Side-chain preferences of a minibinder against Mediator subunit 11

The target is subunit 11 of Mediator, the coactivator complex of RNA polymerase II transcription, from a yeast of the family Phaffomycetaceae. Its site is a long, largely helical surface, a strip of hydrophobic side chains bordered by polar and charged ones. The binder is a 66-residue miniprotein that lays two helices along this strip.

Target sequence: MASEEQDPFVQERLESLHNVDTELVSILNHASLALSSLTSMKRNASDKEELEKIKQEFAREIDGFYKNLEQSTIGLKKEIKILDERIGKTDANGITMSPITISKKATWAGSEKLKSELDHIDSLLD

Starting binder sequence: NPSPNTQELIAAAAVAKSVLDANEELLNLMAGAPSDDASEGDIKEALAKIKAIPLRFRRKIRKVLS

A model of the two together, with the target as the first chain:
Amino acid sequence: MASEEQDPFVQERLESLHNVDTELVSILNHASLALSSLTSMKRNASDKEELEKIKQEFAREIDGFYKNLEQSTIGLKKEIKILDERIGKTDANGITMSPITISKKATWAGSEKLKSELDHIDSLLD
Amino acid sequence: NPSPNTQELIAAAAVAKSVLDANEELLNLMAGAPSDDASEGDIKEALAKIKAIPLRFRRKIRKVLS
């Protein structure tokens, strides 16, 4: 609360963490809805019109999951770099960070997984 | 002896790194998520695992933010 609480740098970092919290909720909502759509597809396999609607929902939720995951991962990498530079090299280097391939792997793997799931569903809709 | 602002930044960095690990865990869960071949039981188990992740990390984030 003191004058140190008015440091714009600290305020920006805390605001970024608040945004990360919001993004995490969105990521989890997308993942949950995507997995629920798989259950709905199984339960509606014989209803062609309903199955198509659920397939479109699944694709939308998977896309939202990977887009928000990518955005969150990029934002987190930026925040960690900013924080490590401010806190000091030794503290940052003493905490092993995961290699930052998550956003690239997530985007690439998510697109392939989405295509695979859609292709498989299309084969069931004969 | 870090200042209160520095202590807050250290906590924020620790939380950010934890959330990055959570993003990797979510990626792995979704990449290995059940396909249409999986049973409804397997899908429910995956949903439970995914829903459990936010409780661990949102509490950490909110502690730093408050």

Every structure and every effect on binding described here comes from computational prediction, and none has been measured. Each candidate makes one edit to the best design so far and is compared with it.

The first candidate, R58Q, alters an arginine in the binder's second helix that lies against target Val25 and forms a salt bridge with Asp21. Predicted affinity is essentially unchanged. The glutamine holds no steady contact and the binder shifts on the target, so either the ion pair is worth little or the new pose makes up for it.

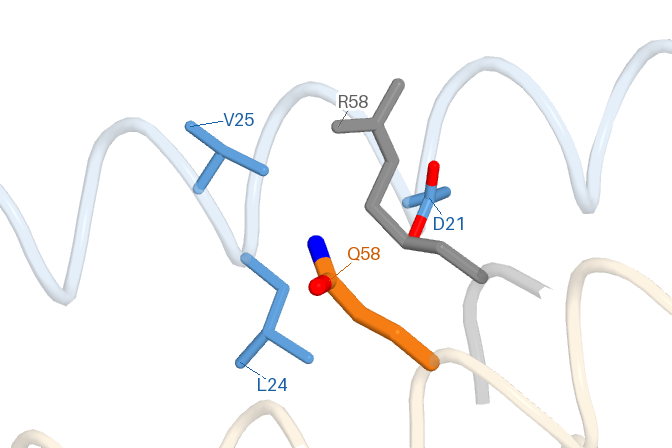
R58Q beside target Asp21, Leu24 and Val25, with the old side chain in gray, the new one in orange and target residues in blue. Each close-up shows one of several predicted models, with close polar atoms joined by dashes; a bond that most other predictions lack is treated as absent in the text.

I43K, earlier in that helix, replaces an isoleucine resting on target Leu35, Leu38 and Lys42. This candidate scores below the starting design. It cannot be placed on the target with confidence, so its contacts are unknown, but a positive charge probably sits poorly between two leucines and another lysine.

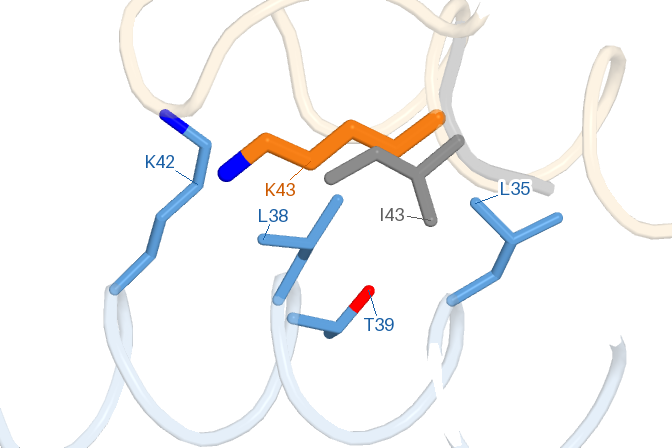
I43K laid onto the earlier design's pose, with target Leu35, Leu38, Thr39 and Lys42.

E8K reverses the charge of a first-helix glutamate that leans on target Leu14. Predicted affinity increases greatly, and this becomes the best design so far. The lysine has no lasting partner and the pose moves, so direct contacts do not explain the gain. One possibility is that positive charge is better suited to the neighborhood of the target's acidic amino-terminal segment.

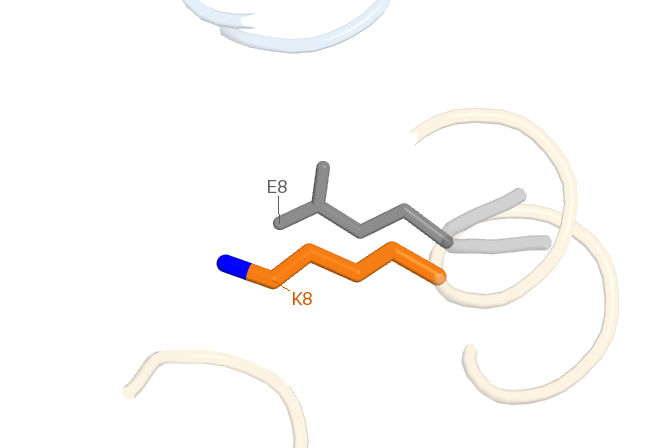
E8K with the old binder laid onto the new pose, and no target residue near enough to draw.

A11F enlarges a first-helix alanine that touches target Leu125. The edit is computed to be unfavorable, and the alanine stays. The phenylalanine finds no stable contact, while binder Asn5 loses its hydrogen bond to the backbone of target Glu4. The ring may disturb the seating of this end of the helix while giving nothing back.

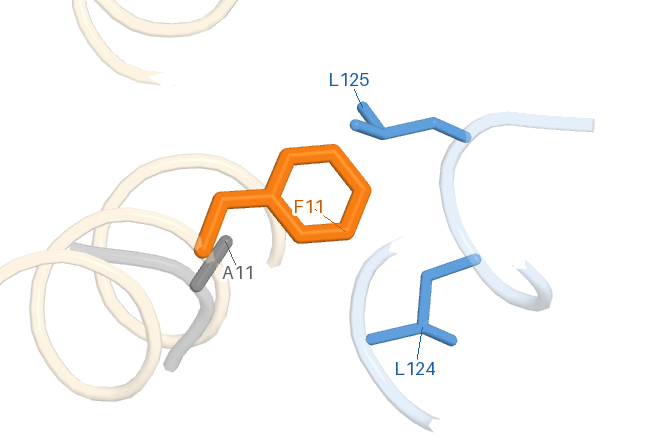
A11F with target Leu124 and Leu125.

At the far end of the first helix, P34T replaces a proline that only grazes target Leu35 and Leu38. It is predicted to boost binding substantially and is carried forward with E8K. The threonine settles against target Phe58 and Ile121. Nearby, binder Met30 gains contact with target Ile62 and Tyr66, and binder Ala33 with target Leu35. Proline lacks the amide hydrogen that helical bonding needs, so a small residue that restores it plausibly lets this whole turn fit more closely.

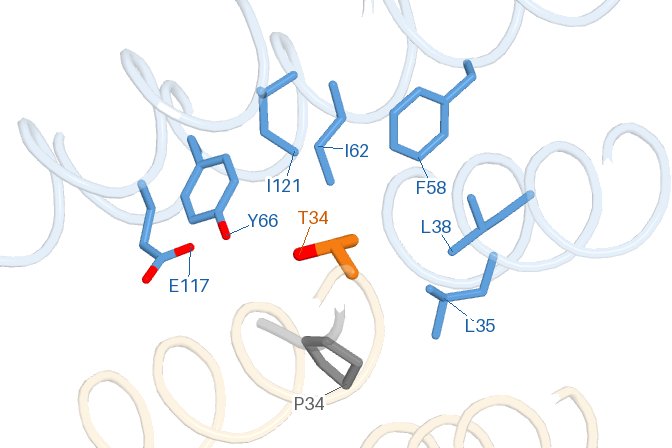
P34T among target Leu35, Leu38, Phe58, Ile62, Tyr66 and Ile121.

L26M changes a first-helix leucine that contacts target Leu69. The candidate scores level with the best design so far and is set aside. Methionine keeps that contact and reaches target Ile27, and binder Leu20 picks up target Lys105. The cost of ordering a more flexible side chain may cancel the added packing.

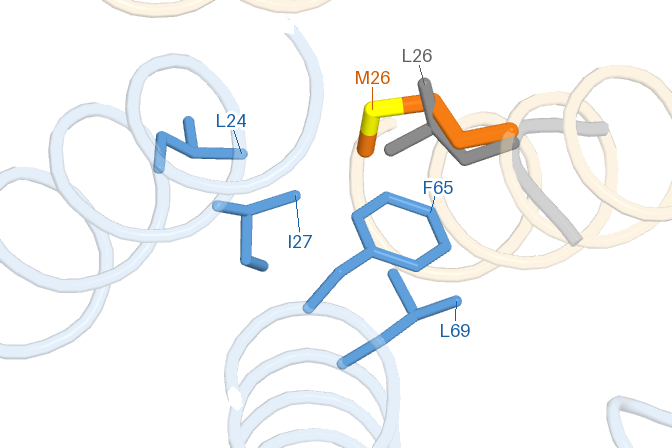
L26M with target Leu24, Ile27, Phe65 and Leu69.

A31Y puts a tyrosine where a first-helix alanine lightly brushes target Tyr66 and Glu117. Predicted affinity decreases, and the edit is dropped. The new ring itself hardly meets Tyr66. Although binder Lys17 gains target Ile80, binder Met30 loses target Tyr66 and binder Leu65 loses target Leu17, suggesting that the ring unsettles existing packing.

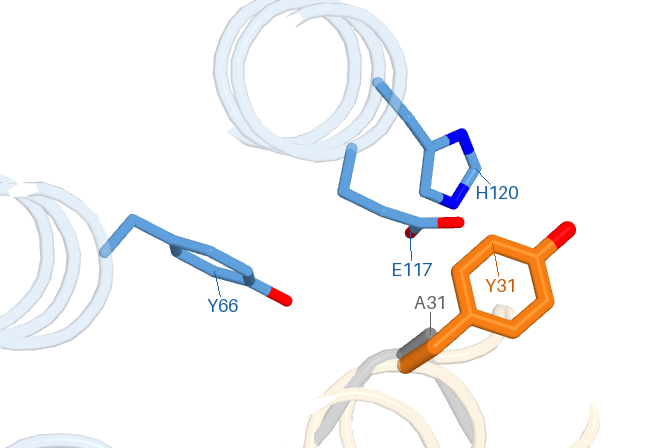
A31Y near target Tyr66, Glu117 and His120.

N28D gives a negative charge to a first-helix position in marginal contact with target Lys113. The computed effect is neutral, so the asparagine remains. Aspartate does form a salt bridge with that lysine, but such pairs often repay little more than the cost of shedding water.

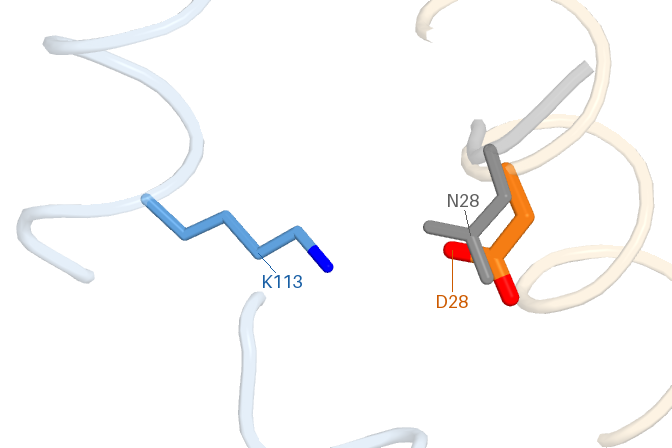
N28D opposite target Lys113.

Late in the second helix, I61N replaces an isoleucine lying on target Leu17 and Asp21. The candidate is inferior by the score and is not kept. Asparagine retains only a faint touch on Asp21. Contacts rearrange elsewhere: binder Asp21 gains a salt bridge to target Lys105, for example, while binder Leu20 and Leu26 lose target Ile80 and Leu69, respectively. The likely cost is the loss of hydrophobic cover over target Leu17, together with this disturbed packing.

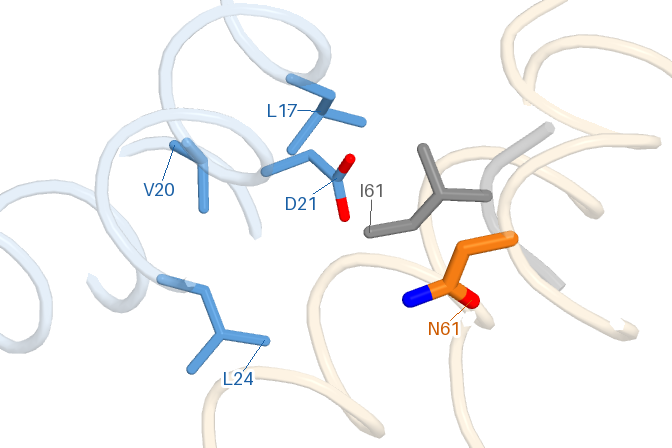
I61N with target Leu17, Val20, Asp21 and Leu24.

L9S shortens a first-helix leucine nestled among target Phe9, Val10, Arg13, Leu83 and Ile87. This is predicted to diminish binding, and the leucine is retained. Serine only skims the hydrophobic members of that cluster and seems too small and polar to fill the space. A new contact between binder Pro54 and target Leu24 does not compensate.

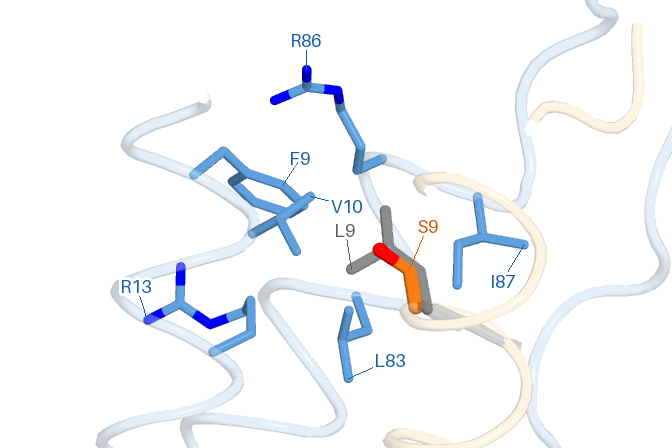
L9S among target Phe9, Val10, Arg13, Leu83 and Ile87.

N5I alters the start of the first helix, where the asparagine touches target Glu4 and Val10 and, in the current model, hydrogen-bonds to Asp7. Predicted affinity hardly moves, and the edit is left out. Isoleucine contacts target Glu4, Glu5 and Val10, while binder Lys8 gains target Leu14 and binder Leu9 loses target Phe9. It looks like an even trade of a hydrogen bond for packing.

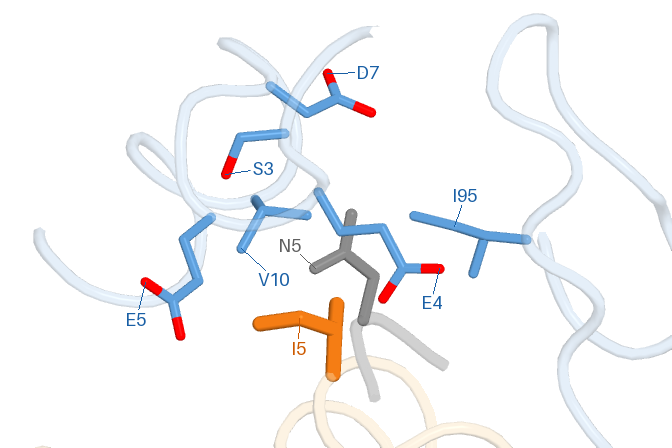
N5I with target Glu4, Glu5, Asp7 and Val10.

A31K returns to the binder alanine at the fringe of target Tyr66 and Glu117. It scores about the same as the best design so far, which keeps its alanine. The lysine lies along Glu117 and forms a salt bridge with it, but binder Thr34 loses target Ile121. The position apparently accommodates a flexible chain more easily than the rigid tyrosine ring, without profiting from it.

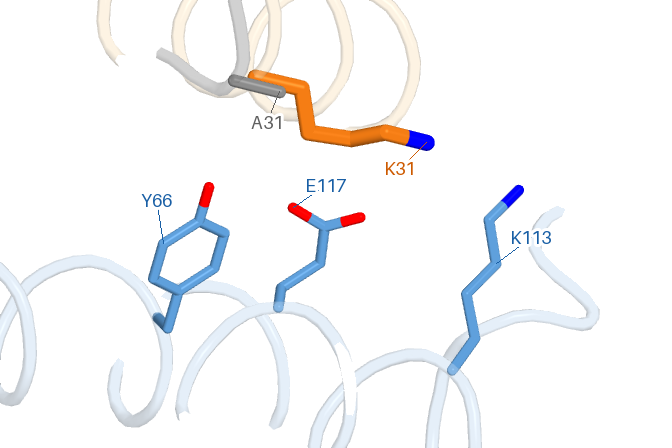
A31K near target Tyr66, Lys113 and Glu117.

T34F exchanges the binder threonine that sits against target Phe58 and Ile121 for an aromatic residue. Predicted affinity decreases sharply, so threonine stays. The ring reaches target Leu38, Phe58, Ile62 and Tyr66, but binder Met30 gives up those last two partners and binder Leu26 loses target Leu69. Phenylalanine seems to take over surface that the methionine used better. Removing proline is therefore not sufficient at this position, and the replacement probably also has to be small.

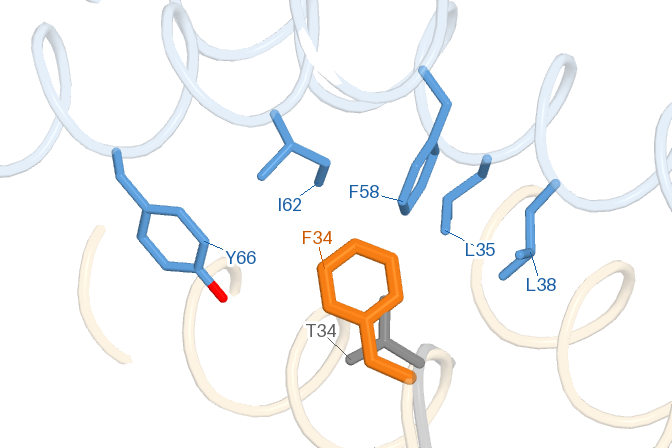
T34F with the old binder laid onto the new pose, showing target Leu35, Leu38, Phe58, Ile62 and Tyr66.

P54V replaces a proline in the middle of the second helix that rests on target Leu28. The edit is computed to be favorable and joins E8K and P34T in the best design so far. Valine covers both Leu24 and Leu28 of the target. On the other helix, binder Lys17 now meets target Ile80 and pairs with Asp84, and binder Asp21 pairs with target Lys105, though binder Val19 loses target Val20. Broader hydrophobic contact and a more regular helix could both contribute.

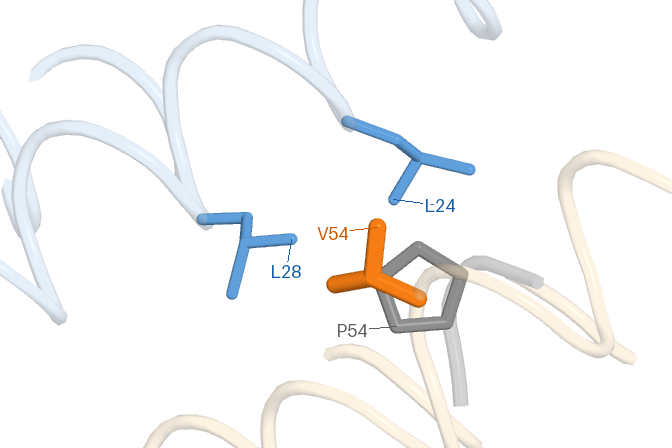
P54V against target Leu24 and Leu28.

D36E lengthens an aspartate in the binder's connecting loop that has no persistent target contact. The score does not separate it from the best design so far, and it is passed over. Glutamate finds no partner either, consistent with a conservative change at an unengaged position.

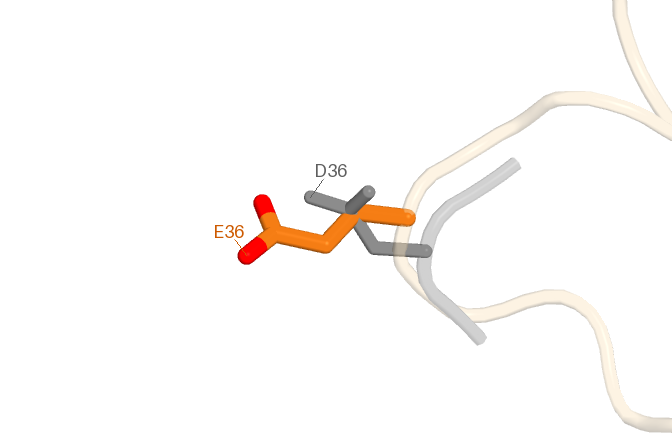
D36E, with no target residue close enough to be shown.

K51M removes the charge from a second-helix lysine lying against target Leu28. Predicted binding stays much the same, and the lysine is kept. Methionine makes the same contact, which suggests that the lysine's aliphatic stem already does the job. Elsewhere, binder Pro2 and Ile10 reach target Met97, while the salt bridges to target Asp84 and Lys105 lapse.

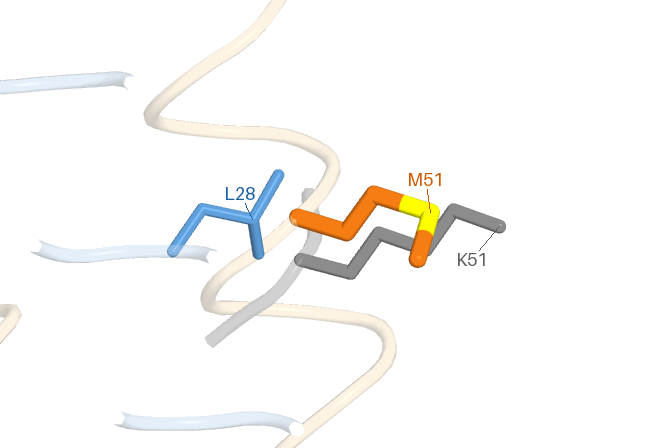
K51M beside target Leu28.

N28D is now tried with binder Val54 in place, the asparagine still only just reaching target Lys113. Again it is computed to be neutral and is not adopted. The salt bridge to Lys113 reappears, and the binder's amino-terminal end gains contacts with target Asp91, Ile95 and Met97. However, binder Lys17 leaves target Ile80 and the bridges to target Asp84 and Lys105 disappear, so gains and losses may simply balance.

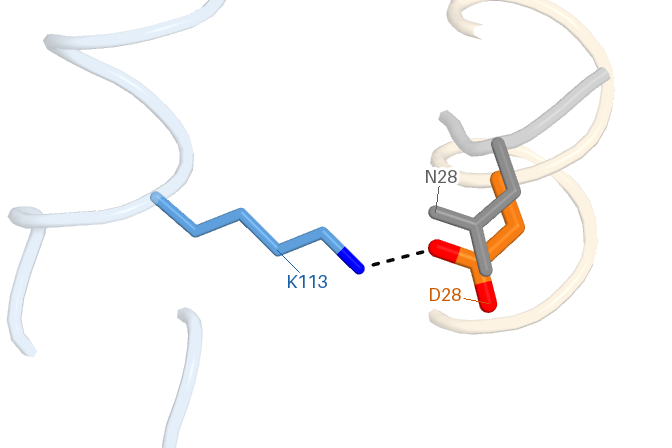
N28D in the Val54-containing binder, with target Lys113.

P2Q changes a proline in the binder's amino-terminal tail that has no regular partner on the target. This candidate scores on a par with the best design so far and is not taken up. Glutamine touches target Ile95, binder Ile10 gains target Met97 and binder Thr34 gains target Leu38, while the bridge to target Asp84 is lost. Contacts made by the tail appear to count for little.

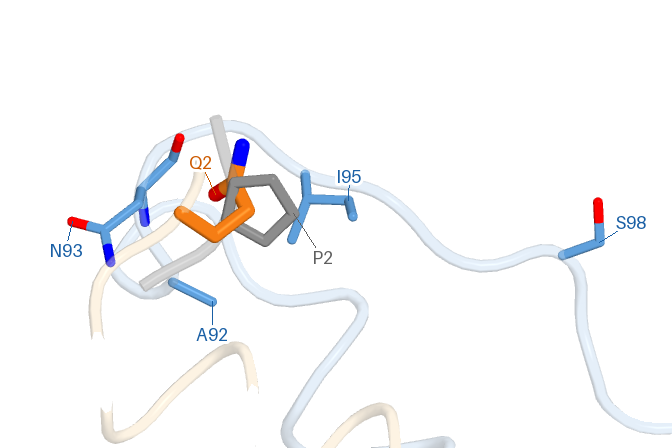
P2Q near target Ala92, Asn93, Ile95 and Ser98.

The best design overall combines E8K, P34T and P54V. It scores far above the starting design, and its interface is predicted with confidence.

Its sequence: NPSPNTQKLIAAAAVAKSVLDANEELLNLMAGATSDDASEGDIKEALAKIKAIVLRFRRKIRKVLS

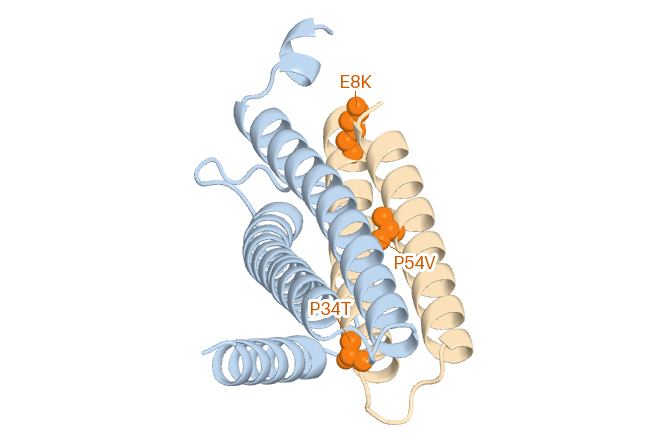
The whole final complex, with the target in pale blue, the binder in pale orange and the side chains from E8K, P34T and P54V as orange spheres.

The predictions favor a binder that covers the target's hydrophobic strip from end to end with aliphatic side chains. The clearest cases are binder Leu9 in the cluster around target Val10 and Leu83, binder Ile43 on target Leu35 and Leu38, and binder Ile61 on target Leu17, since a polar or charged replacement at each lowers predicted affinity. Between them, the models favor valine at binder position 54, over target Leu24 and Leu28, and a compact threonine at position 34, which meets target Phe58 while leaving binder Met30 room to reach target Ile62 and Tyr66. Lysine is favored over glutamate at binder position 8, although no direct contact accounts for it. Binder Leu20, Leu27 and Leu47 also pack in the modelled interface, and binder Asn23 hydrogen-bonds to target Ser72 and Thr73, but these positions are untested.

The things to avoid, by the same predictions, are proline at the binder's helical positions 34 and 54, aromatic bulk at positions 11, 31 and 34, and polar side chains at the hydrophobic anchors. Added salt bridges to target Lys113 or Glu117 are tolerated but bring no predicted gain, so a new contact is best judged together with what it does to the packing around it.